User: What is the target, and where does the nanobody sit on it?
Target: MNEERVVTSPVLAKSLLKKDYKIIDIRPNRHDKRLSVFVFNYKEGIDELIQEYRQKMIEKKESKIEVEL
Starting nanobody: EVQLVESGGGLVRAGGSLRLSCAASLRTDSSDSYLQGWFRQDPGKEREFVAAILRKDGFTSYPDSVKGRFTISKDNARNAVYLQMNNLKPEDTAVYYCAVLGLSDGGGIFKRYWGQGTQVTVSS

The two are predicted to dock like this:
Amino acid sequence: MNEERVVTSPVLAKSLLKKDYKIIDIRPNRHDKRLSVFVFNYKEGIDELIQEYRQKMIEKKESKIEVEL
Amino acid sequence: EVQLVESGGGLVRAGGSLRLSCAASLRTDSSDSYLQGWFRQDPGKEREFVAAILRKDGFTSYPDSVKGRFTISKDNARNAVYLQMNNLKPEDTAVYYCAVLGLSDGGGIFKRYWGQGTQVTVSS
Repeated sequence: MNEERVVTSPVLAKSLLKKDYKIIDIRPNRHDKRLSVFVFNYKEGIDELIQEYRQKMIEKKESKIEVEL
Repeated sequence: EVQLVESGGGLVRAGGSLRLSCAASLRTDSSDSYLQGWFRQDPGKEREFVAAILRKDGFTSYPDSVKGRFTISKDNARNAVYLQMNNLKPEDTAVYYCAVLGLSDGGGIFKRYWGQGTQVTVSS
């Protein structure tokens, strides 16, 4: 099982932090080095929260996030 | 535009402590909750994440390499963020940078902003 979750949305990253998930690294975005990606350690529940966020963005017909696993 | 000023670096013996400060200056609009943090860099290497804090809510994160030794904190009255570094080791020697991450610039883009850095040197 992959022990890291890479989050490219600061909005999602902030939401995860508020729910007591922890950032273990912050790296430059490979496609735009002015931006960051936020690396979280795996913890039960994180995949469900990432999927919930992704689904909400689809329903709003906006895509502000790309989550890499 | 965000301008960041680090201070508090210096020379300290192993086992000692330092407190770094990061003040934001010339900021006219900061209505969003944003992520702020500390990074460090050895010459010729990439910057290493050290600590992050969610400014409005105070949630913090650290990598294992500094957990239990370093503490990030904020002072909203002074518009400042601090890094308390305890039990310092020679491997903590680096230039430490304050950063603002995830701040919207009004176009939906969350850019990284960096300070100039402050040198921390830990001697044995």

Reply: It is a DUF5659 domain-containing protein from Clostridiaceae, possibly just one domain of it. The site includes a helix carrying P10, K14, L17 and K18, strand residues I24 to I26, S36 and F38, and loop residues I23, R34 and L35. Numbering is sequential along each chain, not by an antibody scheme. All structures and binding effects here are computed predictions, not laboratory measurements.

User: With the starting nanobody as the parent, what does R112K do? This CDR3 arginine packs against target P28, L35 and S36, and hydrogen-bonds to S36 and the K33 and R34 backbone.

Reply: The mutant scores far below the parent and cannot be placed reliably. Lysine keeps the charge but probably cannot reproduce arginine's hydrogen bonds.

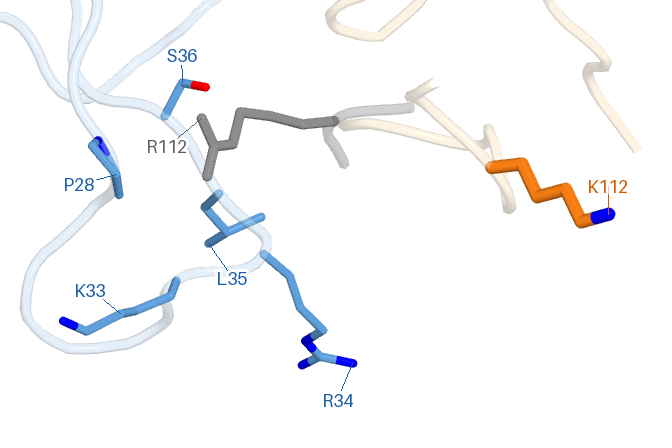
R112K overlaid on the parent's pose near target P28, R34 and S36, with the old side chain gray, the new one orange and target residues blue. Throughout, dashed lines are the polar contacts of just the one model drawn; the text counts only contacts that most of the models share.

User: What about L54A+T60S+F110T? L54 lies against target K14 and K18, T60's backbone bonds to K22, and F110 covers P10 and V11.

Reply: It is a poorer predicted binder, and the pose shifts. A54 reaches only K14, S60 has no lasting contact, and T110 grazes target R34. Lost hydrophobic surface may be the cost, though no single substitution can be blamed.

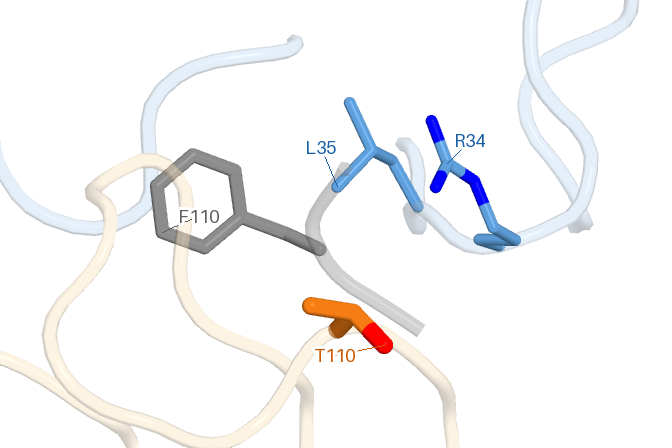
F110T near target R34 and L35, with the parent overlaid on the new pose.

User: And S33M+L54D? S33, in CDR1, makes a backbone hydrogen bond to target K14, while L54 rests on K14 and K18.

Reply: The pair is predicted to destabilize the complex. M33 packs against target P10, V11 and K14, and D54 forms a salt bridge with K14. But the nanobody moves, parting its L35 from target F38 and its F49 from target I24 and D25, which may outweigh those gains.

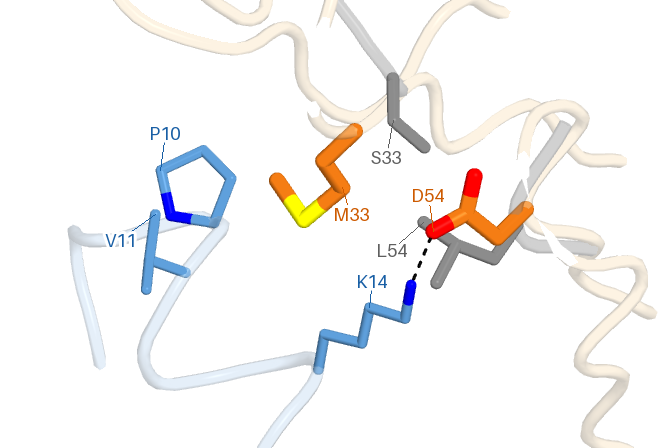
S33M+L54D near target P10, V11 and K14, with the parent overlaid on the new pose.

User: L101 in CDR3 leans on target I26. How does L101V fare?

Reply: It scores below the parent, with no dependable pose. Valine may be too short to reach that hydrophobic strand residue.

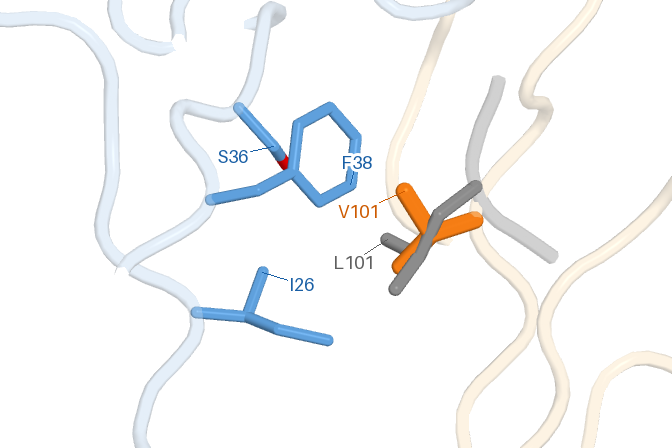
L101V near target I26, S36 and F38.

User: What of L54Q+F59W in CDR2? L54 touches target K14 and K18, and F59 touches L17 and K18.

Reply: This is a much poorer predicted binder whose placement is uncertain. Added polarity at 54 or bulk at 59 could disturb packing on the helix, but the two cannot be separated.

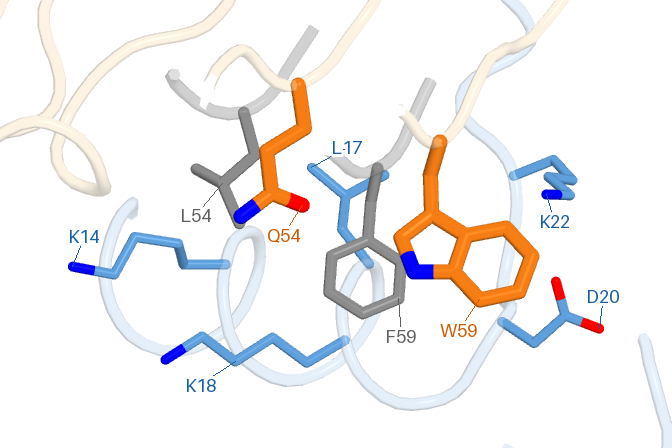
L54Q+F59W near target K14, L17 and K18.

User: What about L35Y+F59I+F110K? The nanobody's L35 touches target F38, F59 touches L17 and K18, and F110 touches P10 and V11.

Reply: The mutant scores above the parent and replaces it. Y35 packs against target P10, L17 and F38 and hydrogen-bonds to the backbone of P10 and K14. I59 keeps the contacts of F59, while K110 only brushes target R34 and L35. Tyrosine's ring and hydroxyl plausibly tie helix and strand together, although its contribution is not isolated.

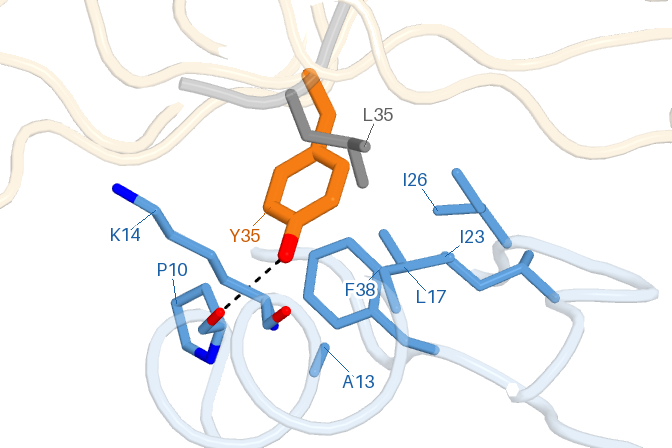
L35Y near target P10, K14, L17 and F38.

User: How does R112D do? In this parent, R112 packs against target P28, R34 and L35, pairs backbones with R34 and hydrogen-bonds to S36.

Reply: It is predicted to stabilize the complex and becomes the parent. D112 gives up target P28 but keeps the R34 and L35 contacts, and bonds to both the side chain and backbone of S36. A short carboxylate seems to fit these donors well, and negative charge may suit a loop carrying K33 and R34.

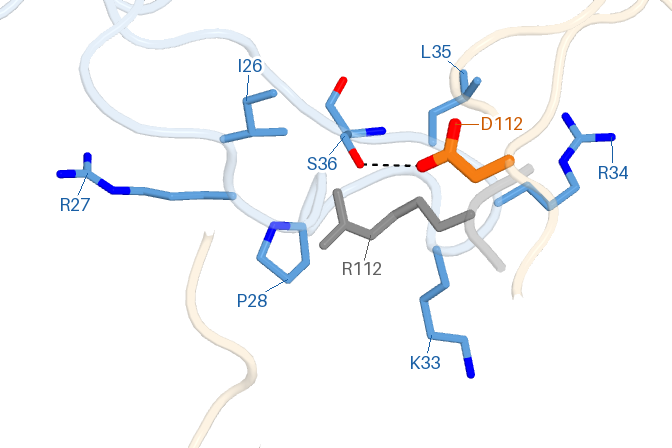
R112D near target P28, R34, L35 and S36.

User: And K56E+G108H? Neither original residue has a consistent contact with the target.

Reply: This is a better predicted binder, so both substitutions carry forward. E56 forms salt bridges with target K14 and K18, while H108 stays out of steady contact. Elsewhere, L54 gains target L17 and I109 gains P10. Reversing the charge beside two lysines is the likely reason, though it is not tried alone.

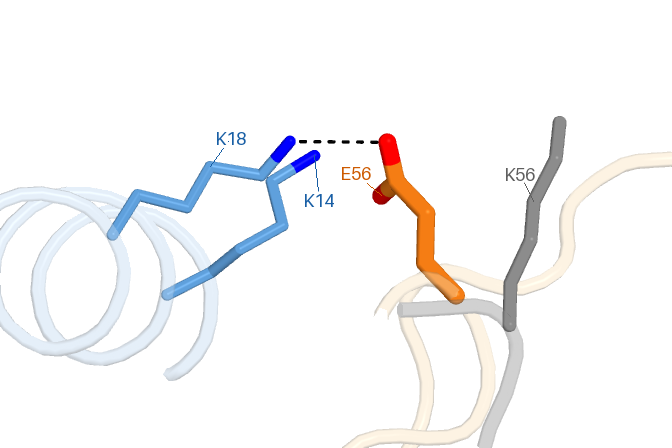
K56E near target K14 and K18.

User: What does L54I+D112T do? L54 now rests on target K14 and L17, and D112 engages R34, L35 and S36.

Reply: It scores below the parent. I54 keeps the same partners. T112 retains the backbone pairing with target R34 and one bond to S36, but loses the packing and the bond to the S36 backbone. E56 also loses target K18. Thinner polar contacts may explain the drop, with either substitution possibly responsible.

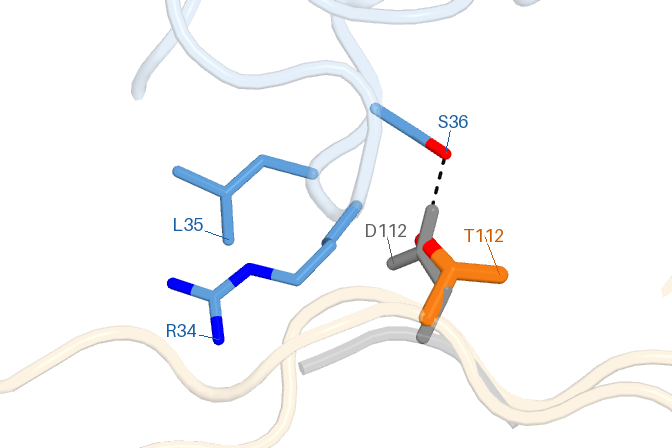
D112T near target R34, L35 and S36.

User: I109 in CDR3 sits against target P10. What about I109V?

Reply: The mutant scores about level with the parent, which stays. V109 still touches target P10, so the extra methyl group appears dispensable.

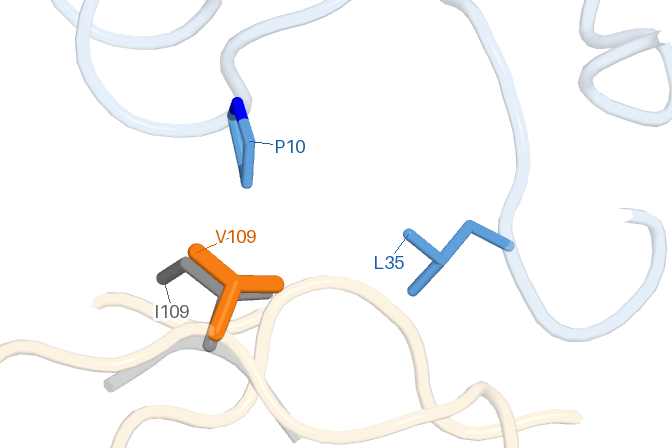
I109V near target P10 and L35.

User: And D57S+G102I+I109L? D57 has a salt bridge with target K18, G102 just grazes P10, and I109 packs against P10.

Reply: Together they are predicted to destabilize the complex greatly, and no reliable pose emerges. Removing the acid or crowding the space at glycine could be responsible, but the causes are unresolved.

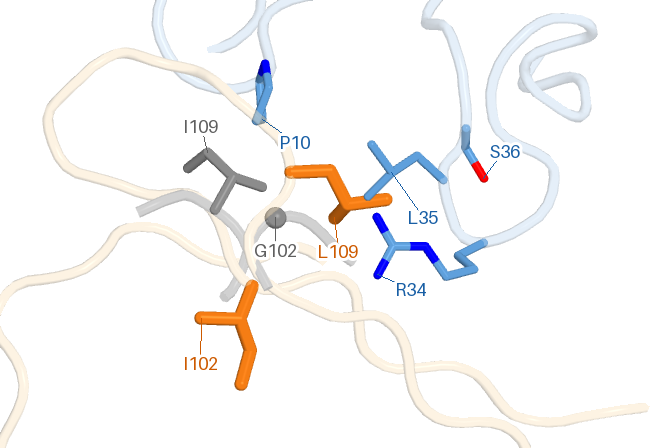
G102I and I109L overlaid on the parent's pose near target P10, R34, L35 and S36.

User: How about S33R+S61L? In this parent, S33 touches target K14 and S61 touches I23.

Reply: It is a far poorer predicted binder. R33 puts positive charge beside target K14, and L61 packs against L17 and I23. Meanwhile F49 loses target I24, L54 loses L17, and E56 loses K18. Repulsion and crowding could both contribute.

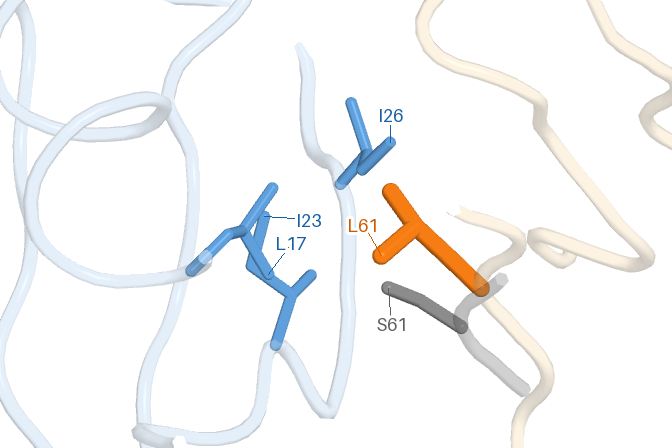
S61L near target L17, I23 and I26.

User: What does D112M do, given aspartate's packing on target R34 and L35 and its bonds to R34 and S36?

Reply: The score falls far below the parent's. M112 keeps the backbone pairing with target R34 and lies against S36, but both hydrogen bonds to S36 disappear. This suggests that hydrophobic contact cannot replace polar bonding here.

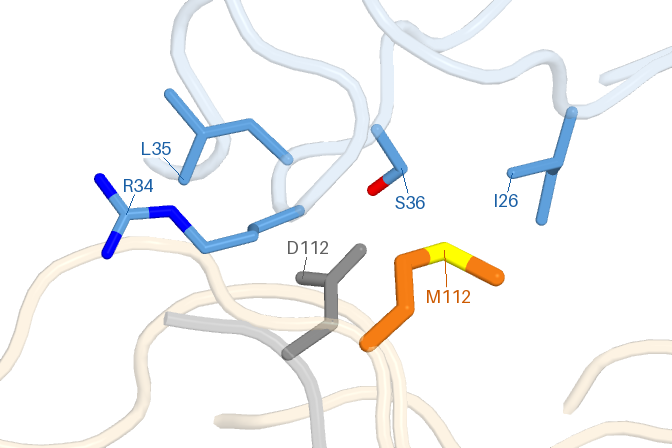
D112M near target I26, R34, L35 and S36.

User: And S61H, where serine nestles against target I23?

Reply: A large destabilization is predicted, with no trustworthy placement. Alongside the mutant carrying S61L, this suggests little room for a larger side chain.

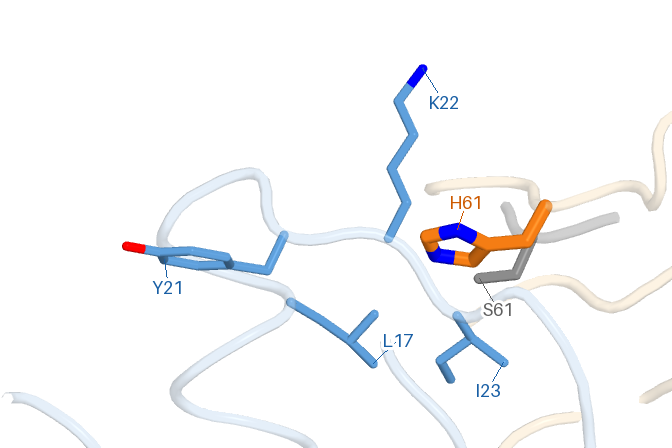
S61H near target L17, K22 and I23.

User: I59 packs against target L17 and K18. How does I59E fare?

Reply: It is a much poorer predicted binder. E59 still touches target L17 and gains a salt bridge with K22, but leaves K18, while L54 loses L17 and I109 loses P10. The salt bridge apparently cannot repay putting a charge against a hydrophobic patch.

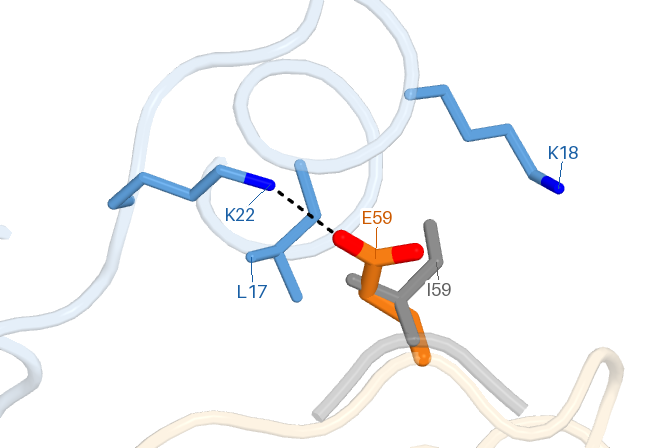
I59E near target L17, K18 and K22.

User: What about K111R? K111 lies against target R34.

Reply: The mutant scores below the parent. R111 only skims target R34 and L35. The charge is unchanged, so the bulkier tip may simply pack less well.

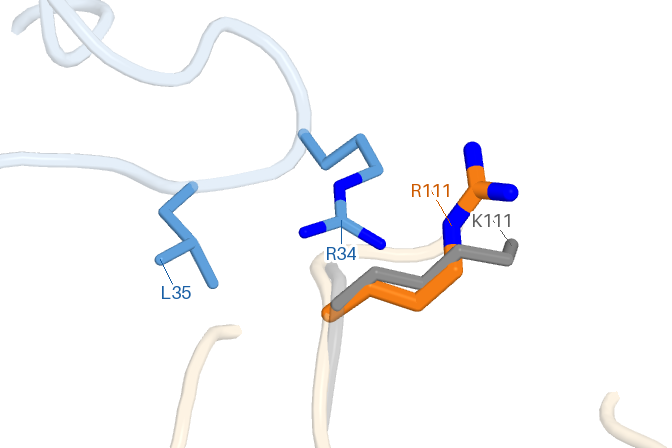
K111R near target R34 and L35.

User: And E56F+D57E+L101Y? E56 pairs with target K14 and K18, D57 pairs with K18, and L101 rests on I26 and F38.

Reply: It scores far below the parent and has no settled pose. Phenylalanine cannot form salt bridges, glutamate changes the acid's reach, and tyrosine may crowd the strands. Any of these could matter.

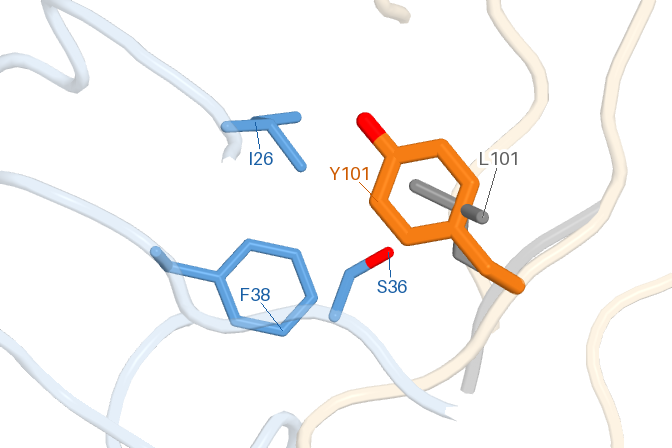
L101Y overlaid on the parent's pose near target I26, S36 and F38.

User: Which design is best overall?

Reply: The one carrying L35Y+K56E+F59I+G108H+F110K+R112D. It is a far better predicted binder than the starting nanobody, and its interface is modelled with confidence.
Final nanobody: EVQLVESGGGLVRAGGSLRLSCAASLRTDSSDSYYQGWFRQDPGKEREFVAAILREDGITSYPDSVKGRFTISKDNARNAVYLQMNNLKPEDTAVYYCAVLGLSDGGHIKKDYWGQGTQVTVSS

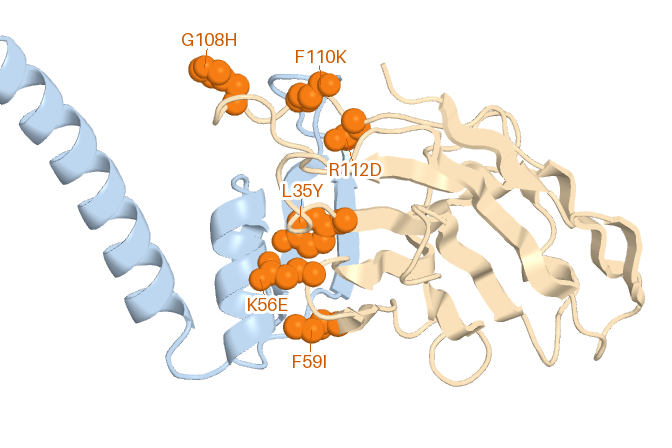
The final complex, with the target pale blue, the nanobody pale orange and side chains that differ from the start as orange spheres.

User: What does this target want from a binder?

Reply: The predictions favor hydrophobic packing bordered by well-placed acids. In the core, nanobody Y35 spans target P10, L17 and F38, L54 and I59 cover L17, and L101 meets I26 and F38. Framework F39 and F49 also rest on target I26, though neither is varied. Isoleucine or valine at 109 serves for target P10.

Around that core, the predictions favor E56 and D57 facing target K14 and K18, and D112 hydrogen-bonding to S36 beside R34. Serine is preferred at 61, and lysine over arginine at 111.

They argue against bulk at 61, charge at 59, valine at 101, and lysine or methionine at 112. Less certainly, because the substitutions come in groups, they discourage positive charge near target K14 and removing the CDR2 acids.